# Designing a minibinder for an FkbM methyltransferase domain protein

The target is a methyltransferase FkbM domain-containing protein from Actinomycetes.

Target sequence: MFLAKAKMKLAIFFLEAWLRPERPAGMQRFGTYYGGWWIPSVDPDAGPAFCVGAGTDVTFDLELLRLGYRVYTADPTPAAVEHVEGLGSDLTFIPVGVWTSVTELEFAQDDVWEESWMIGETTPSGTSTSTVEKMPVTTVRRLVEDAGETEAAVLKLDIEGAEHRVIEQMLGDGMRPLCLCVEFDDHRVRAVIATTKLLRRAGYRLLQIEGLNHVYVREPAAG

Starting binder sequence: DEEEIEEIREYLYKQYKKMQKWVKDAEDKADDDDDDDDDEKENKKQIKKFKKVLKKAFEKLMKALDDGDEDFFEDVEDLVFDEL

This is the structural model for those sequences.
């Protein structure tokens, strides 16, 4: 309990010291008190928002919808499907996870639905479980294209430890969301630094760190 | 970049003071619980260990910044996450 909190605080301490988020004026925060992101002023007409890894909290997604974005919420888990379908909202829900290829992956879960995680190359907390289910996953490019879009104005990734590999794959196949919101789900400062360096080489600026929630932005191609 | 390193030094000092306060508050909360609880005894032990690691990590970081050694941040990660 104490040690887990202490490691988290030290990780955030080192990330902020090393990465130096810019924290420009004009950012607004959306989402829950403990689970939200600071978003720069991005024109909703610049493109859609894709929110990956909703679980049972789509507050951020709904707030973007209210701002005028076309919002696509993606999560393969039955709990997320049931939650979003029960809302009666105008969110477009896509029951697919995000990974480095189009396939099916085994998701580990205990007897509690909300504690599902992906098994295989990326395992949150590094554990196997007593219950395994196959669920569809796709790449960021395919998710965007299958929705009839060409690029994301906002991409949120909260995918329980797959973020590093998904970001690397996404950049490798040419996708460049204007605003990238990522929750990194580990205390390995080196991995977060490496991913941030990769994003900076691809033209992104790091604007904000709040907890492990990082916000990156790139300039539109026209500048 | 020496200007960037100096800004990191000032930031580290400010955060170190915040962490010391957080540790102090955790110590005060541990004193409010039943001291015979095995979980609270382990919690107090972890607080003491963290205080030592925090001080050592901060001292190493400040020395590395004085020496201009950016690779030290990687060693501090090992210190924190391997020792804790």
């Amino acid at each position: 309990m104490f040690l887990a909190k202490a490691k988290m605080k030290l990780a955030i301490f080192f990330l902020e010291a090393w990465l130096r988020p810019e924290r420009p004026a004009g950012m607004q925060r959306f989402g829950t008190y403990y689970g939200g992101w600071w978003i720069p002023s991005v024109d909703p007409d610049a493109g859609p928002a894709f929110c990956v890894g909703a679980g049972t909290d789509v507050t951020f997604d709904l707030e973007l919808l209210r701002l005028g974005y076309r919002v696509y919420t993606a999560d393969p888990t039955p709990a997320a499907v049931e939650h979003v379908e029960g809302l009666g909202s105008d969110l477009t829900f896509i029951p697919v996870g995000v990974w480095t290829s189009v396939t099916e992956l085994e998701f580990a879960q205990d007897d509690v639905w909300e504690e599902s995680w992906m098994i295989g190359e990326t395992t949150p907390s590094g554990t196997s479980t007593s219950t395994v289910e196959k669920m569809p996953v796709t790449t960021v490019r395919r998710l965007v294209e299958d929705a009839g879009e060409t690029e994301a104005a906002v991409l949120k990734l909260d995918i329980e430890g797959a973020e590093h590999r998904v970001i690397e794959q996404m950049l490798g196949d040419g996708m460049r969301p204007l605003c990238l919101c990522v929750e990194f789900d580990d205390h390995r400062v080196r991995a977060v630094i490496a991913t941030t360096k990769l994003l900076r080489r691809a033209g992104y600026r790091l604007l904000q760190i709040e907890g492990l929630n990082h916000v990156y932005v790139r300039e539109p191609a026209a500048g | 970049d020496e200007e960037e390193i100096e800004e990191i030094r000032e930031y580290l000092y400010k955060q170190y003071k915040k962490m010391q306060k957080w540790v102090k508050d955790a110590e005060d909360k541990a004193d409010d619980d039943d001291d015979d609880d095995d979980d609270e005894k382990e919690n107090k032990k972890q607080i003491k260990k963290f205080k030592k690691v925090l001080k050592k990590a901060f001292e190493k970081l400040m020395k590395a910044l004085d020496d201009g050694d950016e690779d030290f941040f990687e060693d501090v990660e090992d210190l924190v996450f391997d020792e804790l």

All structures and binding effects described here come from computation, and none has been measured in the laboratory.

## 1. What does I8H do in the binder's first helix?

Result: I8H is expected to enhance affinity greatly. Ile8 only rests against target Arg20. His8 keeps that contact, packs on target Trp18, and hydrogen bonds to Arg20 and the backbone of Ala17 and Trp18. Its polar ring probably anchors the binder where the target helix ends and leaves backbone groups available. Binder Tyr11 and Gln15 also gain packing, while Leu12 and Met19 lose some. This variant becomes the parent, the design on which the next mutations are made.

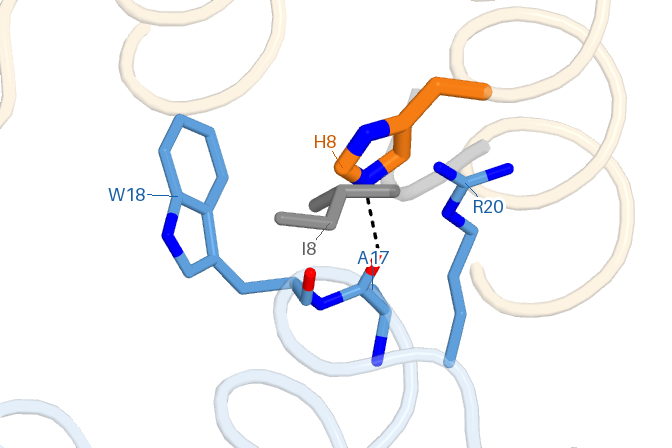
I8H near target Ala17, Trp18 and Arg20, with the old binder laid onto the new pose, the old side chain gray, the new one orange and target residues blue. Here and below, any dashes link polar atoms that lie close in one sampled model; the text counts only contacts that most of the models share.

## 2. How does Y11M, one turn along, compare?

Result: A large reduction in affinity is expected. Tyr11 hydrogen bonds to target Glu16 and packs against Glu16, Ala17 and Arg20, whereas Met11 holds no steady contact. Binder Gln15, Tyr16 and Leu54 lose packing too. Methionine has neither the flat ring nor the hydroxyl that seem to suit this partly charged surface, and the parent keeps Tyr11.

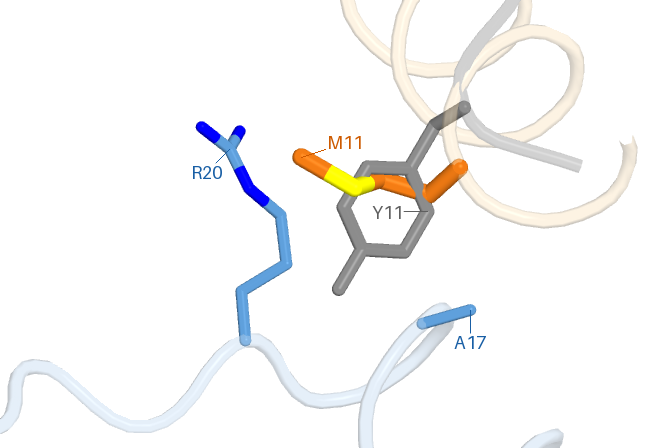
Y11M with target Ala17 and Arg20, the old binder laid onto the new pose.

## 3. What happens with L12A in helix 1?

Result: This mutation is expected to enhance affinity. Both leucine and alanine merely graze target Phe13 and Ala17, so the difference appears elsewhere. Binder Leu61 and Leu65 now pack on target Trp18, and Phe72 on target Phe14, although Leu54 leaves target Phe13. Removing bulk may let the other helices settle against these aromatic rings. The parent is now I8H/L12A.

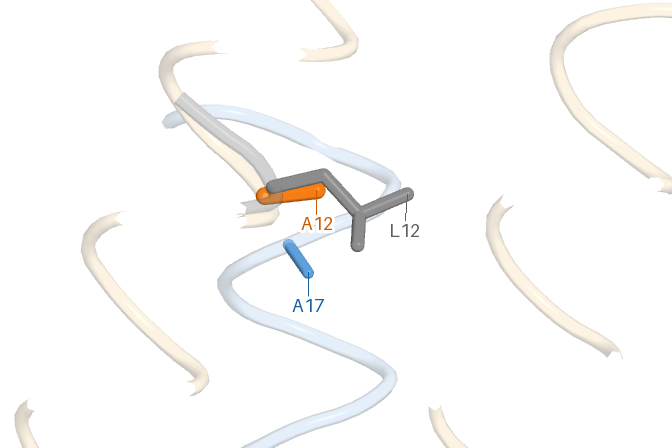
L12A beside target Ala17.

## 4. What is the effect of Q46H in helix 2?

Result: Predicted affinity stays about the same. Gln46 packs on target Phe2 and Leu3 and hydrogen bonds to the Leu3 backbone. His46 preserves the packing without the bond, which suggests that the bond contributes little. Gln46 stays.

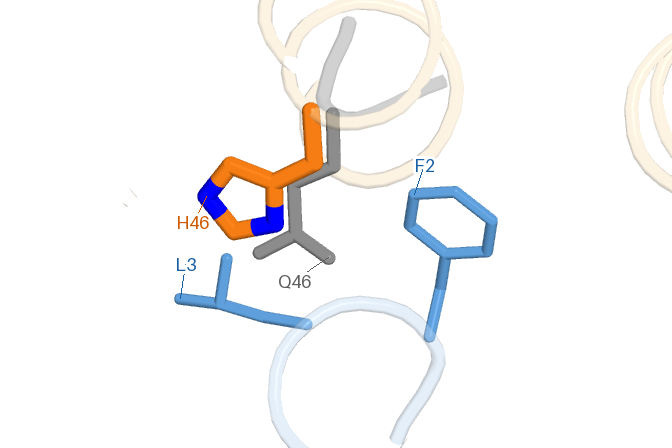
Q46H with target Phe2 and Leu3.

## 5. How does Y16F/E74D, in helices 1 and 3, fare?

Result: The pair is expected to leave affinity essentially unchanged. Phe16 lies against target Phe13 as Tyr16 does. The shorter Asp74 gives up Glu74's packing on target Arg190 but retains the salt bridge. Each mutation conserves the main chemistry of its position, and neither is carried forward.

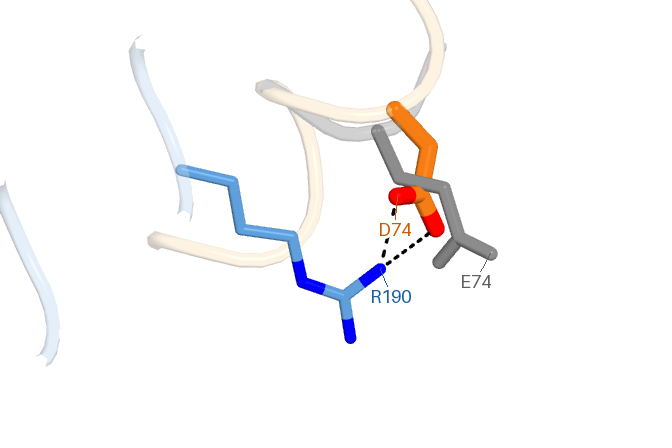
E74D beside target Arg190.

## 6. What does Y16F do alone?

Result: No appreciable change in affinity is expected. Either ring packs on target Phe13, so the tyrosine hydroxyl appears dispensable here. Comparison with the previous variant suggests that E74D is also close to neutral. The parent retains Tyr16.

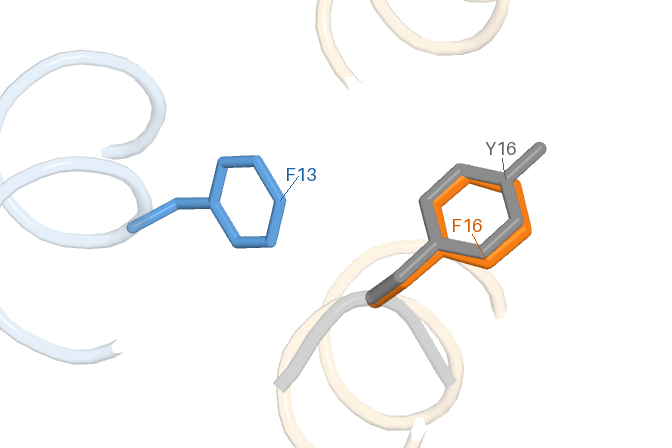
Y16F beside target Phe13.

## 7. What follows from L65F in helix 2?

Result: L65F is expected to reduce affinity sharply. Both side chains pack on target Trp18, but with phenylalanine, binder His8 loses its hydrogen bonds to the backbone of target Ala17 and Trp18. The salt bridge to target Arg20 also passes from binder Glu4 to Glu7. The larger ring may crowd this region and displace the histidine. Leu65 is kept.

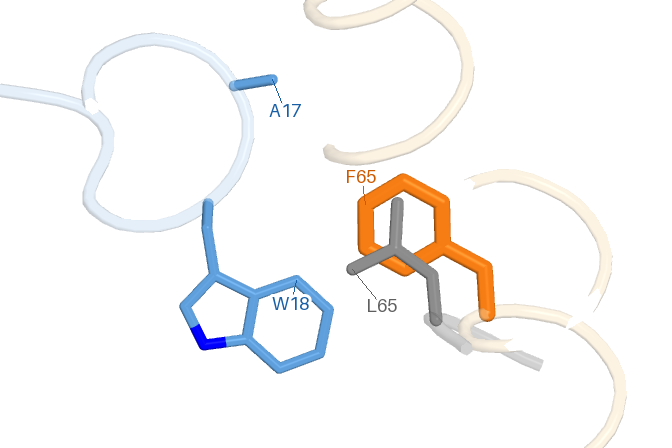
L65F with target Ala17 and Trp18.

## 8. What about Y16F/L84F, which includes the binder's last residue?

Result: Affinity is predicted to match the parent's closely. Phe16 again contacts target Phe13, and Phe84 covers target Leu3 and Lys7 just as Leu84 does. The chain end seems to have room for a ring without finding new partners for it. Neither mutation is adopted.

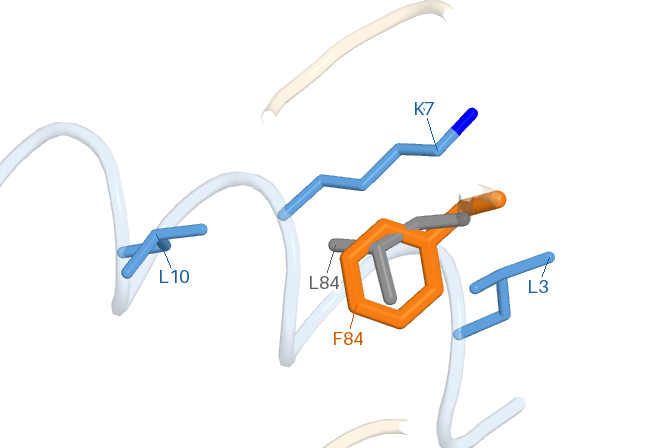
L84F with target Leu3, Lys7 and Leu10.

## 9. How does Y11L behave in helix 1?

Result: Expected affinity falls steeply. In this parent, Tyr11 hydrogen bonds to target Glu16 and Arg23 and packs on Glu16, Ala17 and Arg20. Leu11 makes no lasting contact, and both His8's backbone hydrogen bonds and the salt bridge from binder Glu4 to target Arg20 disappear. As with methionine, hydrophobicity alone seems insufficient, and tyrosine may also help hold its neighbors in place. Tyr11 remains.

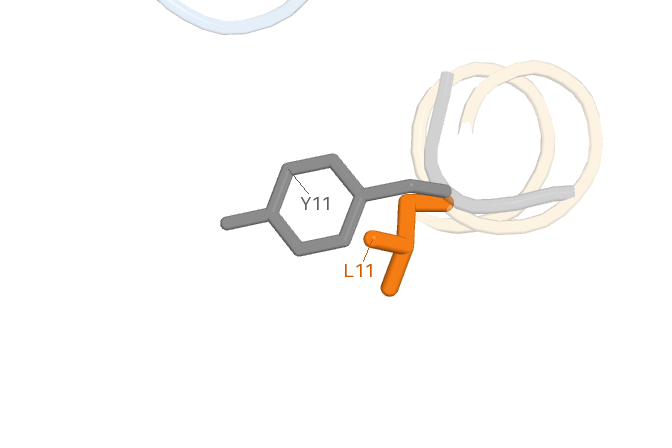
Y11L, with the old binder laid onto the new pose.

## 10. What does E4H change near the start of helix 1?

Result: Little difference in affinity is expected. Glu4 forms a salt bridge with target Arg20, while His4 only brushes that residue, and binder His8 loses its hydrogen bond to it. These links may be worth little because water competes for charged groups at the rim of an interface. The parent is unchanged.

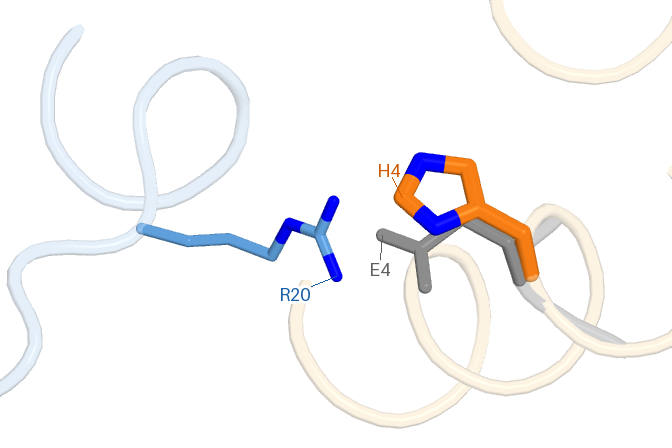
E4H beside target Arg20.

## 11. What is the outcome of L61M in helix 2?

Result: This variant is expected to bind about as well as the parent. Leu61 packs on target Phe13 and Trp18. Met61 adds Phe14 and Ala17, and binder Leu54 returns to Phe13. The wider contact brings no clear benefit, perhaps because the cost of ordering a flexible side chain offsets it. Leu61 stays.

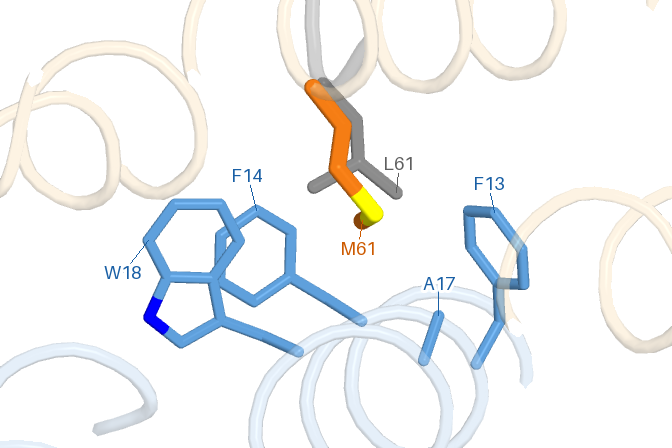
L61M among target Phe13, Phe14, Ala17 and Trp18.

## 12. How does F72V/F73G in helix 3 compare?

Result: Together these mutations are expected to enhance affinity. Val72 maintains Phe72's packing on target Phe14 and Trp18. Phe73 packs on target Phe14, Trp18, Val189, Arg190 and Ile193, whereas Gly73 makes only glancing contact in that region. In helix 2, binder Leu54 gains target Phe13, while Leu61 loses it and Ala57 loses Phe14.

These contacts do not explain the gain. Two adjacent rings may crowd the interface, but neither mutation is tested alone, so neither can take the credit. The parent becomes I8H/L12A/F72V/F73G.

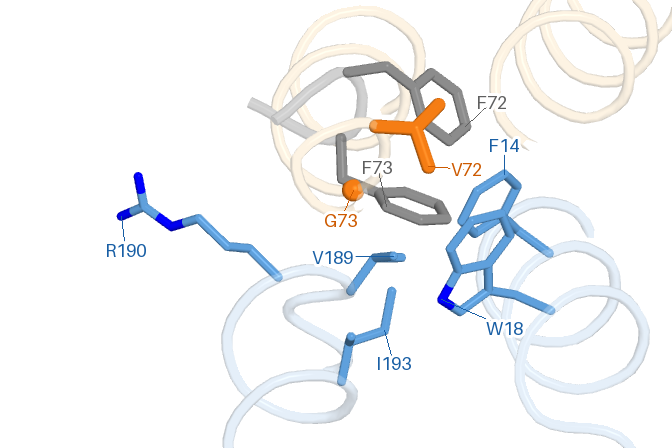
F72V/F73G with target Phe14, Trp18, Val189, Arg190 and Ile193.

## 13. What does L61V do in helix 2?

Result: The mutation is expected to reduce affinity. Leu61 now spans target Phe14 and Trp18, but Val61 reaches only Phe14. Binder His8 loses its hydrogen bond to target Arg20 and Glu74 its salt bridge to target Arg190, although Leu84 gains target Leu10. Since methionine is tolerated in the earlier parent, this position probably needs enough length to reach Trp18. Leucine is retained.

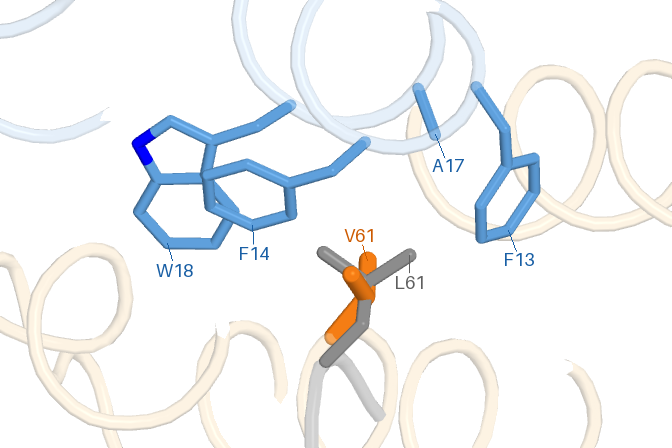
L61V among target Phe13, Phe14, Ala17 and Trp18.

## 14. What comes of F81L, late in helix 3?

Result: Predicted affinity holds level. Phe81 rests on target Arg188, and Leu81 has no steady partner. Binder Glu77 gains packing on target Arg190, while Glu74 loses its salt bridge there and Val80 leaves target Leu10. The ring's contact appears nonessential, though the parent keeps Phe81.

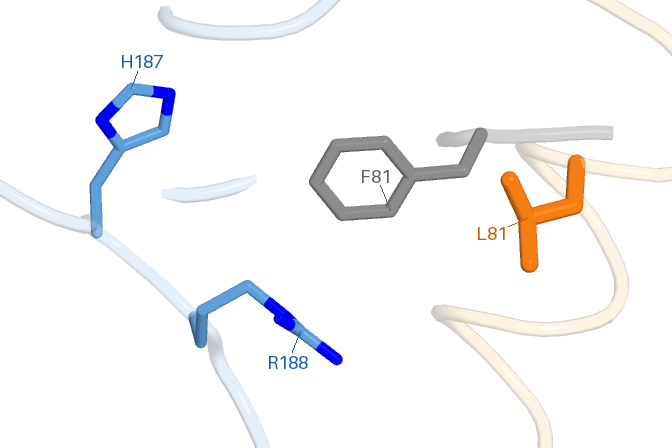
F81L with target His187 and Arg188.

## 15. How does A26E in helix 1 affect binding?

Result: A26E is expected to have no clear effect on affinity. Glu26 keeps alanine's packing on target Phe2 and adds a salt bridge to target Lys5. The attraction may barely repay the cost of stripping water from both charges. Ala26 stays.

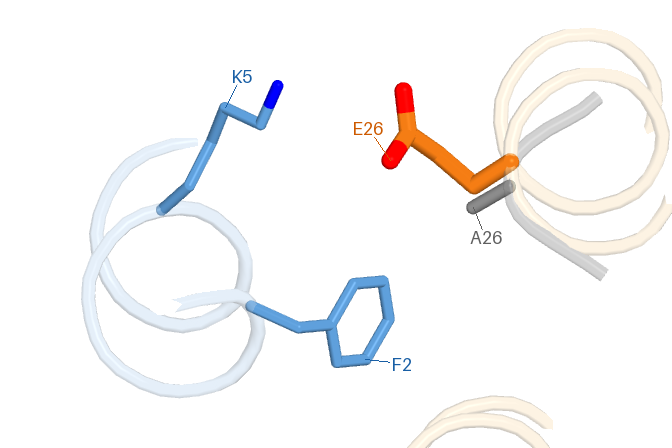
A26E with target Phe2 and Lys5.

## 16. And A26I at the same position?

Result: Expected affinity is again close to the parent's. Ile26 touches only target Phe2, as alanine does. Binder Leu61 gains target Ala17, while the hydrogen bonds from His8 to target Arg20 and from Gln46 to the target Leu3 backbone are lost. Position 26 seems indifferent to small, charged or branched side chains, and the mutation is not kept.

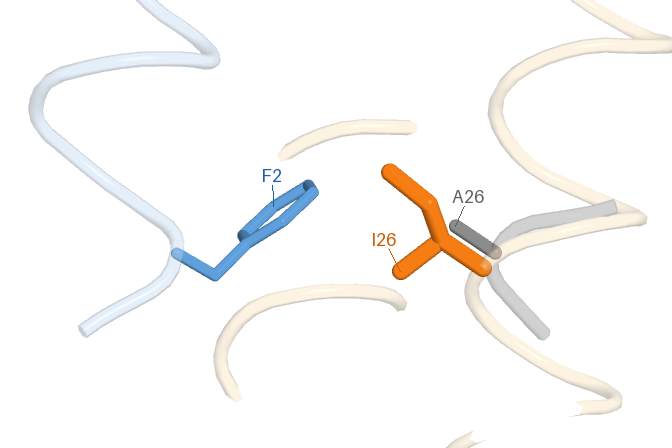
A26I beside target Phe2.

## 17. What happens with E7D/Y11A in helix 1?

Result: A reduction in affinity is expected. Residue 7 only skims target Arg20 as either acid. Ala11 skims it too, giving up tyrosine's packing and its hydrogen bonds to target Glu16 and Arg23, and binder His8 loses its bond to Arg20. The other Tyr11 variants make Y11A the likelier cause, though it is not isolated here. The contacts leave unclear why the drop is milder than with methionine or leucine. Both mutations are discarded.

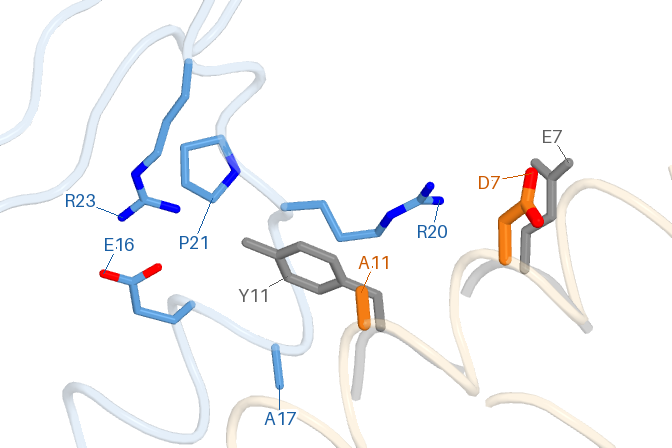
E7D/Y11A with target Glu16, Ala17, Arg20, Pro21 and Arg23.

## 18. How does L65I in helix 2 compare?

Result: Affinity is expected to remain much the same. Ile65 packs on target Trp18 like Leu65. Binder His8 loses its hydrogen bond to target Arg20 but, unlike in L65F, keeps its bonds to the target backbone. This supports the idea that position 65 suits a leucine-sized side chain. The parent stands.

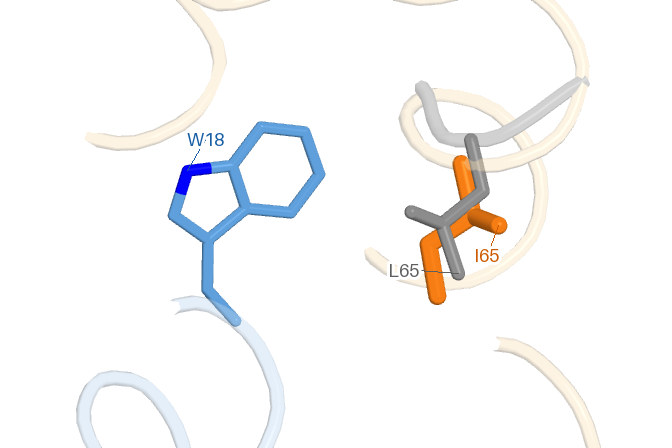
L65I beside target Trp18.

## Which design ranks highest?

The best design is I8H/L12A/F72V/F73G. It is expected to have much higher affinity than the starting binder, and its interface is predicted with confidence.

Final sequence: DEEEIEEHREYAYKQYKKMQKWVKDAEDKADDDDDDDDDEKENKKQIKKFKKVLKKAFEKLMKALDDGDEDVGEDVEDLVFDEL

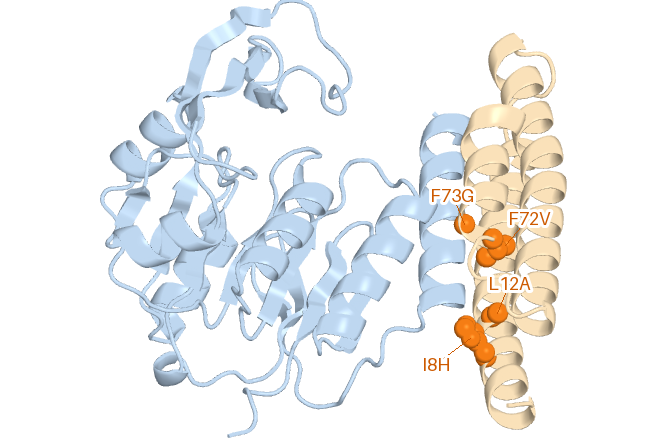
The final complex, with the target pale blue, the binder pale orange and the side chains that differ from the start shown as orange spheres.

## What does this target want from a binder?

The predictions favor polar rings where the target's first helix runs into a loop. Binder His8 hydrogen bonds to the backbone of target Ala17 and Trp18, while Tyr11 bonds to target Glu16 and Arg23 and packs on Arg20. Every variant that loses Tyr11 or those backbone bonds has lower predicted affinity.

Around target Phe13, Phe14 and Trp18, the models favor hydrophobic side chains of measured size: leucine or methionine at binder position 61, leucine or isoleucine at 65, alanine at 12, and valine with glycine as a pair at 72 and 73. Binder Trp22 and Phe50 cover the other end of the target helix, and Glu77 engages target Arg188 to Arg190, but no variant tests their importance.

The changes tried at binder positions 4, 16, 26, 46, 74, 81 and 84 make little predicted difference, even when a salt bridge is added or removed. The predictions argue against aliphatic replacements for Tyr11, a short side chain at 61 and a bulky ring at 65.